# Changing a minibinder against curlin from Pararhodobacter marinus

Target, curlin (possibly a single domain): MIAFPKAALLAAALAMPASLPLASPAEASGGISINIAPSNAREARLLRLGLAAYALHQDIETNGHVTQQGAHNAAGIAQGATDQAIIHQDGTGHTGTVSQTGGHNAYGLFQFGQNTTSHVSQTGGQTGLTVQFGW

Starting binder, 88 residues: DKFRVDIVYEEDDDGNYPPIYIYYDDEPLVQATIKSDDDIRIEVETDDDGNLIIFIYDDDKLIVILYFKKDKSLYIYYKDKPLYFFLN

Modelled complex:
Amino acid sequence: MIAFPKAALLAAALAMPASLPLASPAEASGGISINIAPSNAREARLLRLGLAAYALHQDIETNGHVTQQGAHNAAGIAQGATDQAIIHQDGTGHTGTVSQTGGHNAYGLFQFGQNTTSHVSQTGGQTGLTVQFGW
Amino acid sequence: DKFRVDIVYEEDDDGNYPPIYIYYDDEPLVQATIKSDDDIRIEVETDDDGNLIIFIYDDDKLIVILYFKKDKSLYIYYKDKPLYFFLN
């Protein structure tokens, strides 16, 4: 299950993008992608429930949703009626896509910092989660 | 009831590092990939409570901390700003 931190920690993650010093140091450019894929059907159901709970908590009413905070962020979702996709981009220059075929897929893509890129493809009955940080 | 981290410290010709695999009780938990124009250094520690801490440095600058708690919570610190995820 994906849960957000206590209000103070969540406020630091969600409510303070303008106070986050995007000191883009001239010295480095890189990124990390953290990928969570369930090992079995139980974990897949728990991850799917976690994404649904996240959507409810964020008052998301559609099965595909893109939230963009910052500048030069690009996202796209291609999905069917039984698929769920959430893309969240916070920062600058992110590109993220989720393409779902075969039905009954769920994915969460969360991108932070600068210049992350992810293209997710699911082919039926799959669940997953990617969190990226770019610097 | 403990974490295992599989890390291979060889970057490929394109500046990509092999994936980092993190397991709890031999079950897959997280796969992480890193790419950087500079040298990446990874330090792995376990605290007194058995939680896993991974420090990621880019050109000797601390960029990301991954904090895996034994309850399978994940805290990610990026530029001193915590994000929290519950993994299971």
């Amino acid at each position: 299950m994906i849960a957000f931190p206590k209000a103070a920690l969540l406020a630091a993650a969600l409510a303070m993008p303008a106070s986050l010093p995007l000191a883009s140091p001239a010295e480095a450019s890189g990124g990390i992608s953290i990928n969570i894929a369930p090992s079995n059907a139980r974990e897949a159901r728990l991850l799917r429930l976690g994404l649904a709970a996240y959507a409810l908590h964020q008052d998301i009413e559609t099965n595909g949703h893109v939230t963009q905070q910052g500048a030069h962020n690009a996202a796209g979702i291609a999905q069917g009626a039984t698929d769920q996709a959430i893309i969240h981009q916070d920062g600058t220059g992110h590109t993220g896509t989720v393409s779902q075929t075969g039905g009954h897929n769920a994915y969460g893509l969360f991108q932070f910092g600068q210049n992350t890129t992810s293209h997710v493809s699911q082919t039926g009955g799959q669940t997953g989660l990617t969190v990226q940080f770019g610097w | 009831d403990k974490f295992r981290v599989d890390i291979v410290y060889e970057e490929d010709d394109d500046g990509n590092y092999p994936p980092i695999y993190i397991y709890y009780d031999d079950e897959p938990l997280v796969q992480a990939t890193i790419k950087s124009d500079d040298d990446i250094r990874i330090e792995v520690e376990t605290d007194d409570d058995g939680n896993l801490i991974i420090f990621i440095y880019d050109d000797d600058k601390l960029i990301v901390i991954l904090y895996f708690k034994k309850d399978k919570s994940l805290y990610i610190y990026y530029k001193d700003k915590p994000l929290y995820f519950f993994l299971n």

The site centers on the target's strands G30–I36 and V131–W135, with nearby F112 and G113. Binder strand 3 pairs backbone to backbone with the first, while binder strands 5 to 8 gather around the second. All structures and binding outcomes here are computed predictions, not measurements.

Each mutant is compared with the reference, the best design so far, initially the starting binder. Changes are always in the binder.

## 1. V64E, K79M, Y84W, L87M

V64 rests against target W135 and L87 against target I36. K79 grazes target P21, A23, S24 and Q114, and Y84 has no lasting partner. Predicted affinity falls sharply. The mutant cannot be placed reliably. A carboxylate beside the W135 ring may be costly, though any of the changes could contribute.

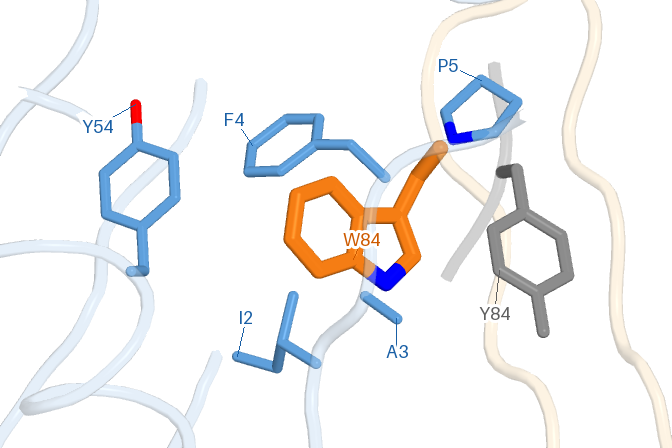
Y84W overlaid on the reference pose near target F4, P5 and Y54, with the old side chain gray, the new one orange and target residues blue. Each close-up shows one of several predicted models, with close polar atoms joined by dashes; the description keeps to bonds found in a majority of the models.

## 2. I56T, K61I

I56 brushes target I32, and K61 forms a salt bridge with target E27. This mutant is dropped, as it is predicted to bind worse. Its placement is uncertain. Isoleucine cannot keep the salt bridge and threonine offers less nonpolar surface, so either loss may matter.

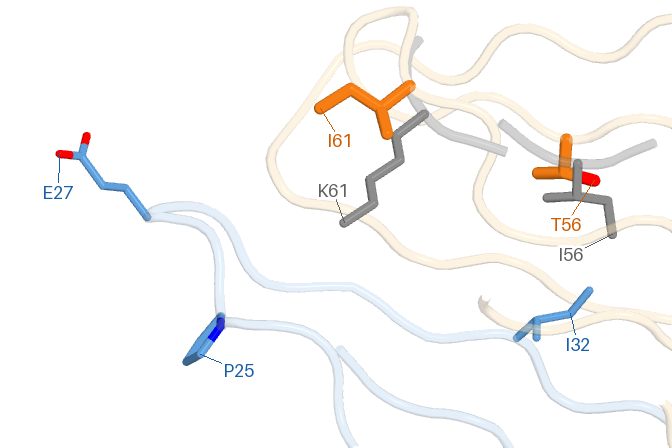
K61I and I56T with target P25, E27 and I32.

## 3. I34V, K81I, Y84I, F86P

I34 lies against target I32 and K81 against target L20, while Y84 and F86 make no consistent contact. These changes have no net effect on predicted binding, and the reference stays. V34 still meets I32, I81 reaches target L20 and P21, I84 grazes target A13, and P86 meets target L9. The binder moves, and its Y78 loses target G113. Gains and losses may cancel.

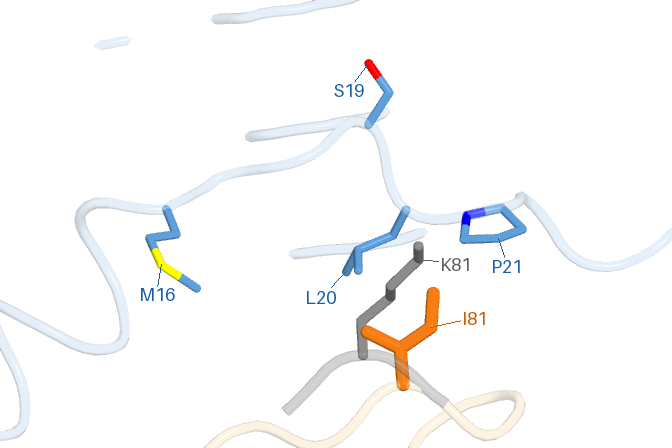
K81I with target M16, S19, L20 and P21.

## 4. S36K, I63V

S36 lightly touches target S29 and G30, and I63 leans on target W135. The model expects binding to fall steeply. No dependable arrangement emerges. Lysine might crowd the end of the paired strand, or valine might cover W135 less well.

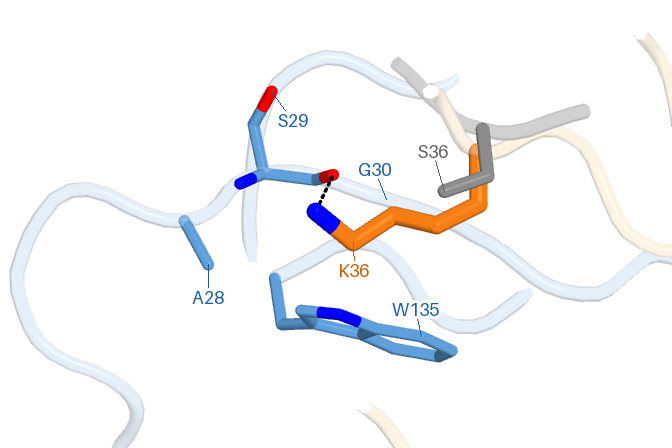
S36K with target A28, S29, G30 and W135.

## 5. V30H, I56M, L83F, Y84L

V30 contacts target I36, I56 skims target I32, and L83 sits against target A13, F112 and F133. Y84 has no regular partner. Built into the reference, these changes greatly loosen predicted binding. The complex is too uncertain to read. Polar histidine may suit I36 poorly, but no change is isolated.

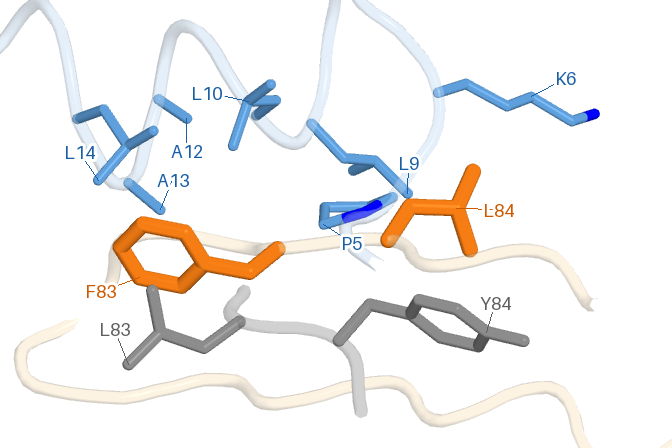
L83F and Y84L overlaid on the reference pose near target L9, L10, A13 and L14.

## 6. L66H, Y78A

L66 brushes target I32 and I34. Y78 lies against target G113, F133 and W135 and hydrogen-bonds to the backbone of target G134. Predicted affinity drops far below the reference, with no reliable pose. Alanine removes a well-connected ring and histidine brings polarity near two isoleucines, both plausible costs.

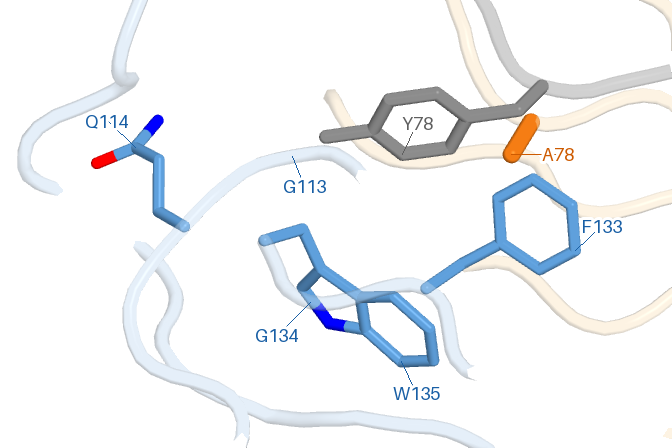
Y78A overlaid on the reference pose with target G113, F133, G134 and W135.

## 7. I34W, Y78Q

I34 meets target I32, and Y78 sits among target G113, F133, G134 and W135. The mutant is set aside, with much worse predicted binding. The model cannot settle on a placement. Glutamine can hydrogen-bond but lacks an aromatic face, and tryptophan may be too bulky beside I32.

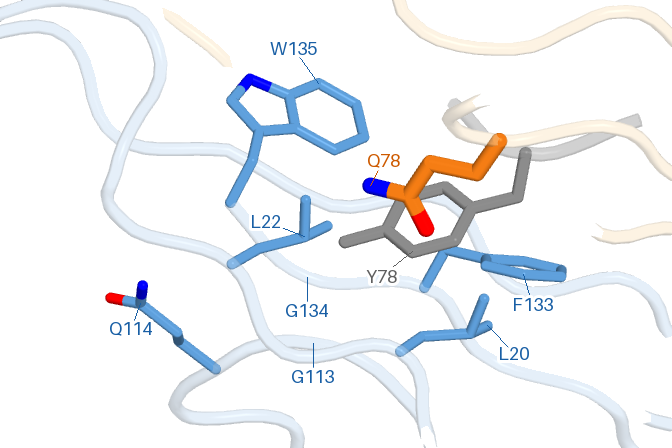
Y78Q with target G113, Q114, F133, G134 and W135.

## 8. A32H, V64F, Y75N, Y84A

A32 touches target I34 and V64 touches target W135, while neither tyrosine has a stable partner. What follows is a severe impairment of predicted binding, and the pose is unresolved. Rings replacing two small interface side chains could cause crowding, though the tyrosine changes may also matter.

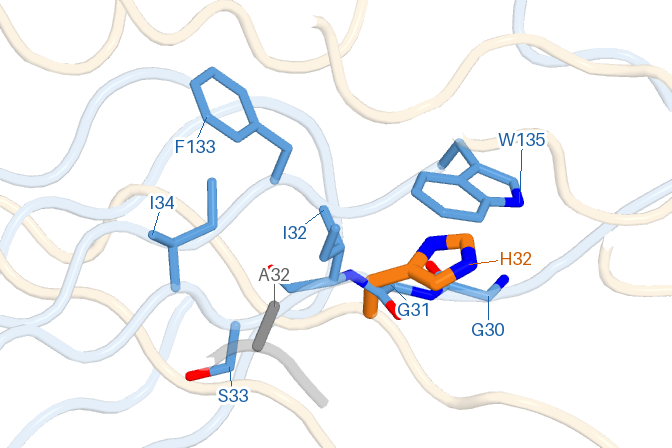
A32H overlaid on the reference pose with target I32, S33, I34 and F133.

## 9. V30P, D38E

V30 rests on target I36, and D38 just reaches target A28. Binding is expected to fall heavily. No trustworthy complex results. Proline lacks a backbone NH and fits strands poorly, so it probably disturbs the pairing, although D38E is not tested alone.

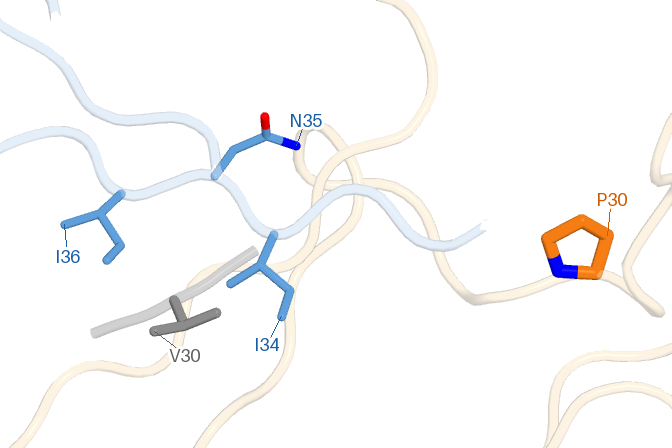
V30P overlaid on the reference pose with target I34, N35 and I36.

## 10. T33I, K35W

T33 and K35 form backbone hydrogen bonds with target S33 and G31, respectively. Introduced together, the changes greatly tighten predicted binding, and this mutant becomes the reference.

The binder repositions but keeps both backbone links, and W35 now spreads over target G30, G31, I32 and S33. Glycines leave the strand's surface exposed, which likely suits a broad, flat ring. Isoleucine favors strand geometry and may help too.

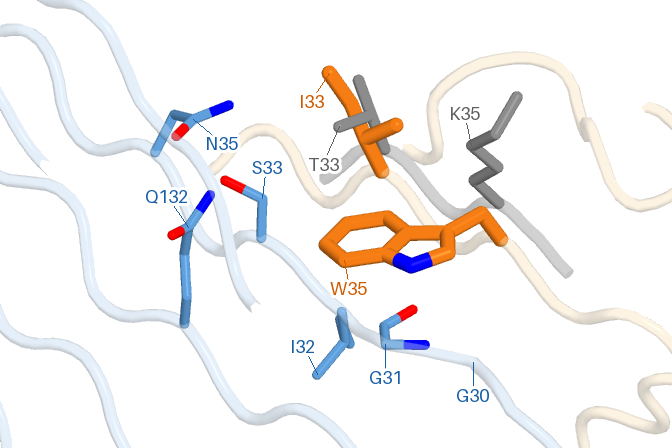
K35W and T33I with target G30, G31, I32 and S33.

## 11. I33W, S36Y, D37R, L66N

I33 pairs with the backbone of target S33, and D37 hydrogen-bonds to target S29, both backbone to backbone and through a further bond. S36 grazes target S29 and G30, and L66 grazes target I32 and I34. Modelled affinity falls sharply, leaving no credible pose. Three larger side chains may overload the pairing edge, while asparagine removes nonpolar surface.

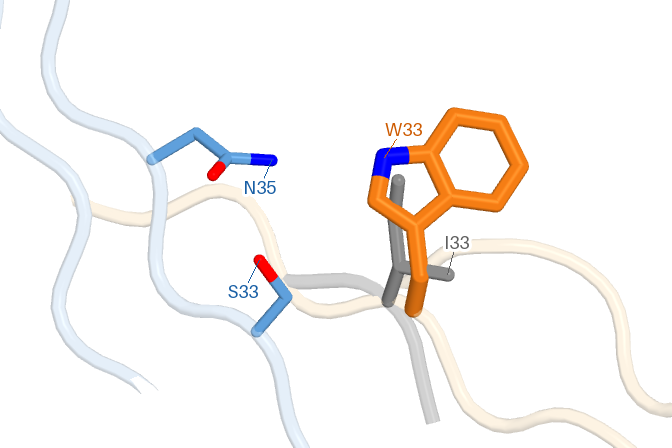
I33W overlaid on the reference pose with target S33 and N35.

## 12. K79F, F86K

In this reference K79 has no persistent partner, and F86 contacts target L129. The prediction is no gain and no loss, so the reference stands. F79 finds target W135, while K86 lets go of the target. As the binder adjusts, its F85 picks up L129 and its D37 nestles against target S29. This looks like an even trade.

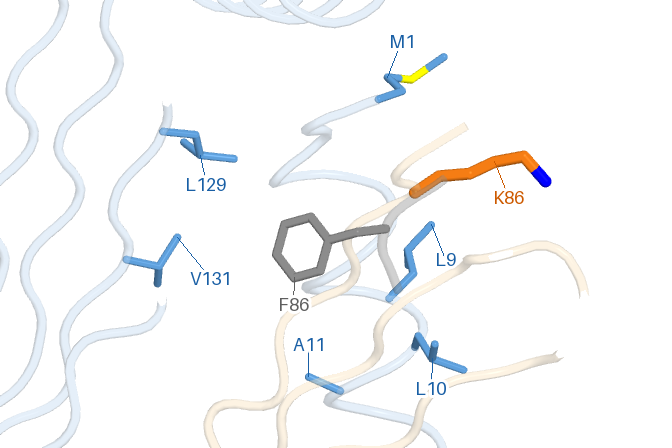
F86K with target L9, L10, L129 and V131.

## 13. P82T, Y84I

P82 makes no sustained contact, while Y84 now lies against target F112 and F133. These changes impair predicted binding. In a shifted pose, T82 only brushes target A13 and M16, and I84 skims target L9, L10 and A13. Binder F85 and F86 gain target L10 and L9, respectively, which apparently does not repay the lost aromatic contacts.

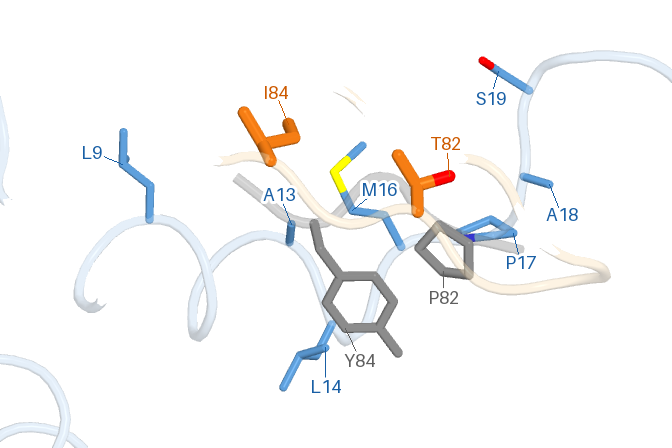
Y84I and P82T with target L9, A13, L14 and M16.

## 14. D58Y, Y78L

D58 touches and hydrogen-bonds to target W135. Y78 contacts target F133 and W135 and bonds to the backbone of target G134. The model expects a large fall in binding.

Y58 still touches W135 and L78 meets target F112 and F133, but both hydrogen bonds disappear. The binder moves, losing a bond from its D37 to target S29 and contact between its I76 and F133. New contacts, including a salt bridge from binder K81 to target D90, seem insufficient compensation.

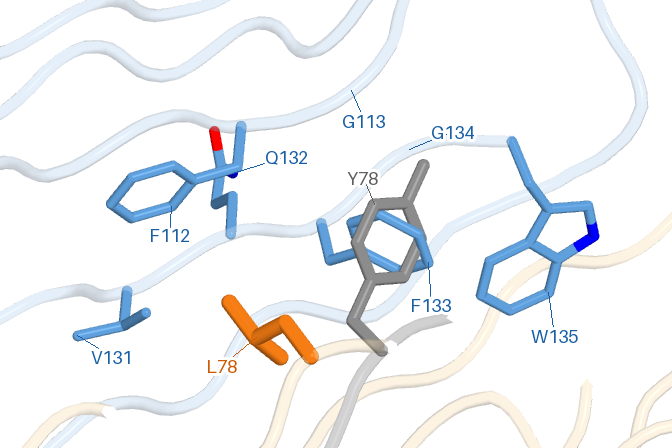
Y78L with target F112, G113, F133, G134 and W135.

## 15. Y24L, I63K

Y24 has no regular target partner, and I63 rests against target W135. The changes tighten predicted binding, and both enter the reference. The pose adjusts, with L24 still making no lasting contact and K63 still against W135. Lysine can lay its long chain along an indole and offer a cation to the ring, but the contacts alone do not explain the gain.

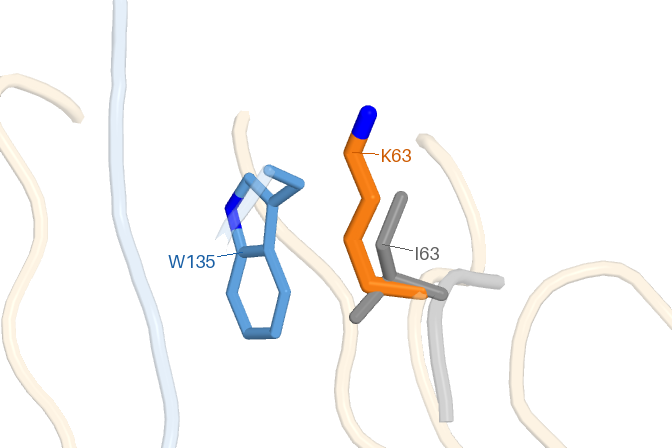
I63K with target W135.

## 16. I33V, I76V, Y78F, L83F

I33 pairs with target S33, I76 touches target I34 and F133, and L83 touches target F112 and F133. Y78 contacts target G113 and F133 and bonds to the G134 backbone. Predicted affinity rises, and all four changes carry forward.

V33 keeps the pairing, V76 retains only F133, and F83 keeps both partners. F78 gives up the hydrogen bond but lies against target G113, F133, G134 and W135, suggesting that the ring matters more than the hydroxyl. Binder W35, L74 and F85 gain target T116, I34 and F133, respectively. Closer overall packing is the likely benefit.

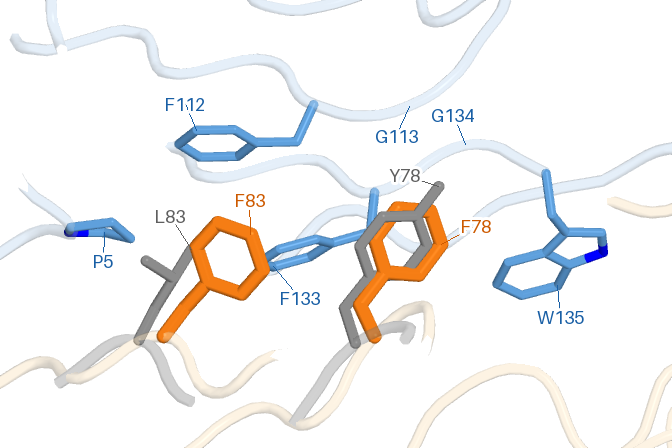
Y78F and L83F with target F112, G113, F133, G134 and W135.

## 17. L74I, F83L

L74 contacts target I34, and F83 contacts target F112 and F133. This mutant is dropped for much worse predicted binding. I74 loses its hold, while L83 keeps both partners. The binder shifts, its W35 leaves target T116, and its F85 trades F133 for target L129. Earlier branching at 74 or the missing ring at 83 may undo the close fit.

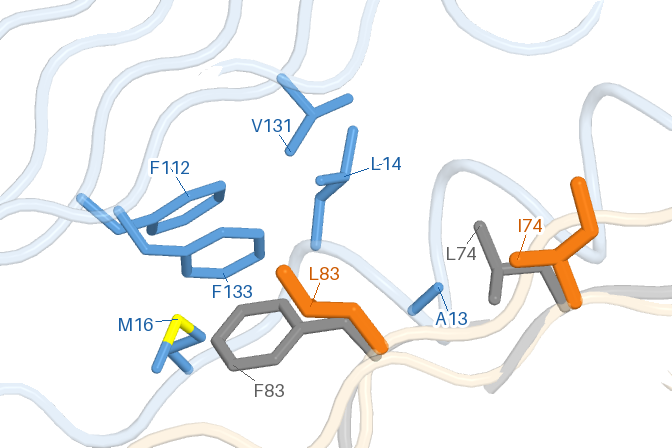
F83L and L74I, with the reference binder overlaid on the mutant's pose, near target F112, V131 and F133.

## 18. W35R, D37K

W35 covers target G30 through S33 and T116, and D37 hydrogen-bonds to target S29. The changes impair predicted binding, so the reference stays. Both backbone pairings survive, and R35 bonds to the backbone of target N115. However, the broad ring contact and the extra bond to S29 vanish, which probably accounts for the decline.

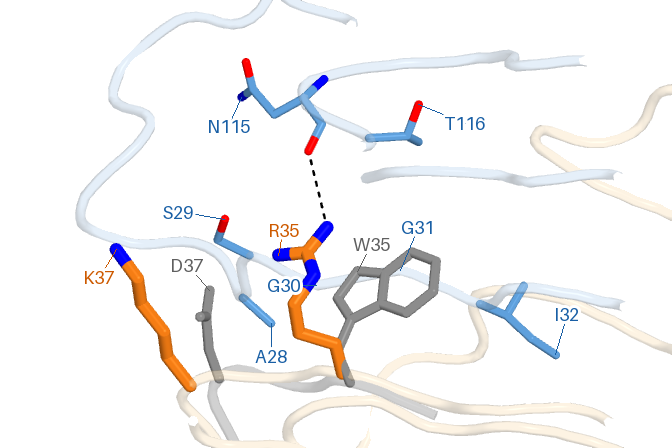
W35R and D37K with target S29, G30, G31, N115 and T116.

## The resulting design

The best design overall is mutant 16, which differs from the start by Y24L, T33V, K35W, I63K, I76V, Y78F and L83F. It has a confidently modelled interface and is predicted to bind far better than the starting binder.

Final binder: DKFRVDIVYEEDDDGNYPPIYIYLDDEPLVQAVIWSDDDIRIEVETDDDGNLIIFIYDDDKLKVILYFKKDKSLYVYFKDKPFYFFLN

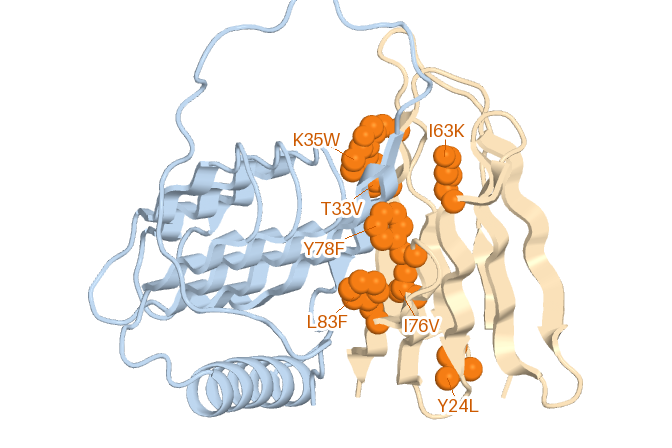
The whole final complex, with the target pale blue, the binder pale orange and side chains that differ from the start as orange spheres.

## What the predictions favor

Every mutant combines changes, so preferences at single positions are inferences. The predictions favor backbone pairing from binder Q31, V33, W35 and D37 to target N35, S33, G31 and S29. Along this edge they favor valine or isoleucine at 33, tryptophan at 35 over the target's glycines, and aspartate at 37. Compact nonpolar binder residues at 30, 32 and 34, with L74 and L87, meet target I32, I34 and I36.

Around target F112, F133 and W135, they favor aromatic rings at binder 78, 83 and 85, with valine at 76. Binder D58, K63 and V64 complete the setting for W135.

Changes to avoid, on this evidence, are a nonaromatic residue at binder 78, loss of the ring at 35, proline or histidine at 30, and added bulk at 32, 33, 34, 36 or 64 beyond the residues above. Polar replacements for binder L66 and V64 also appear only in mutants with much weaker predicted binding.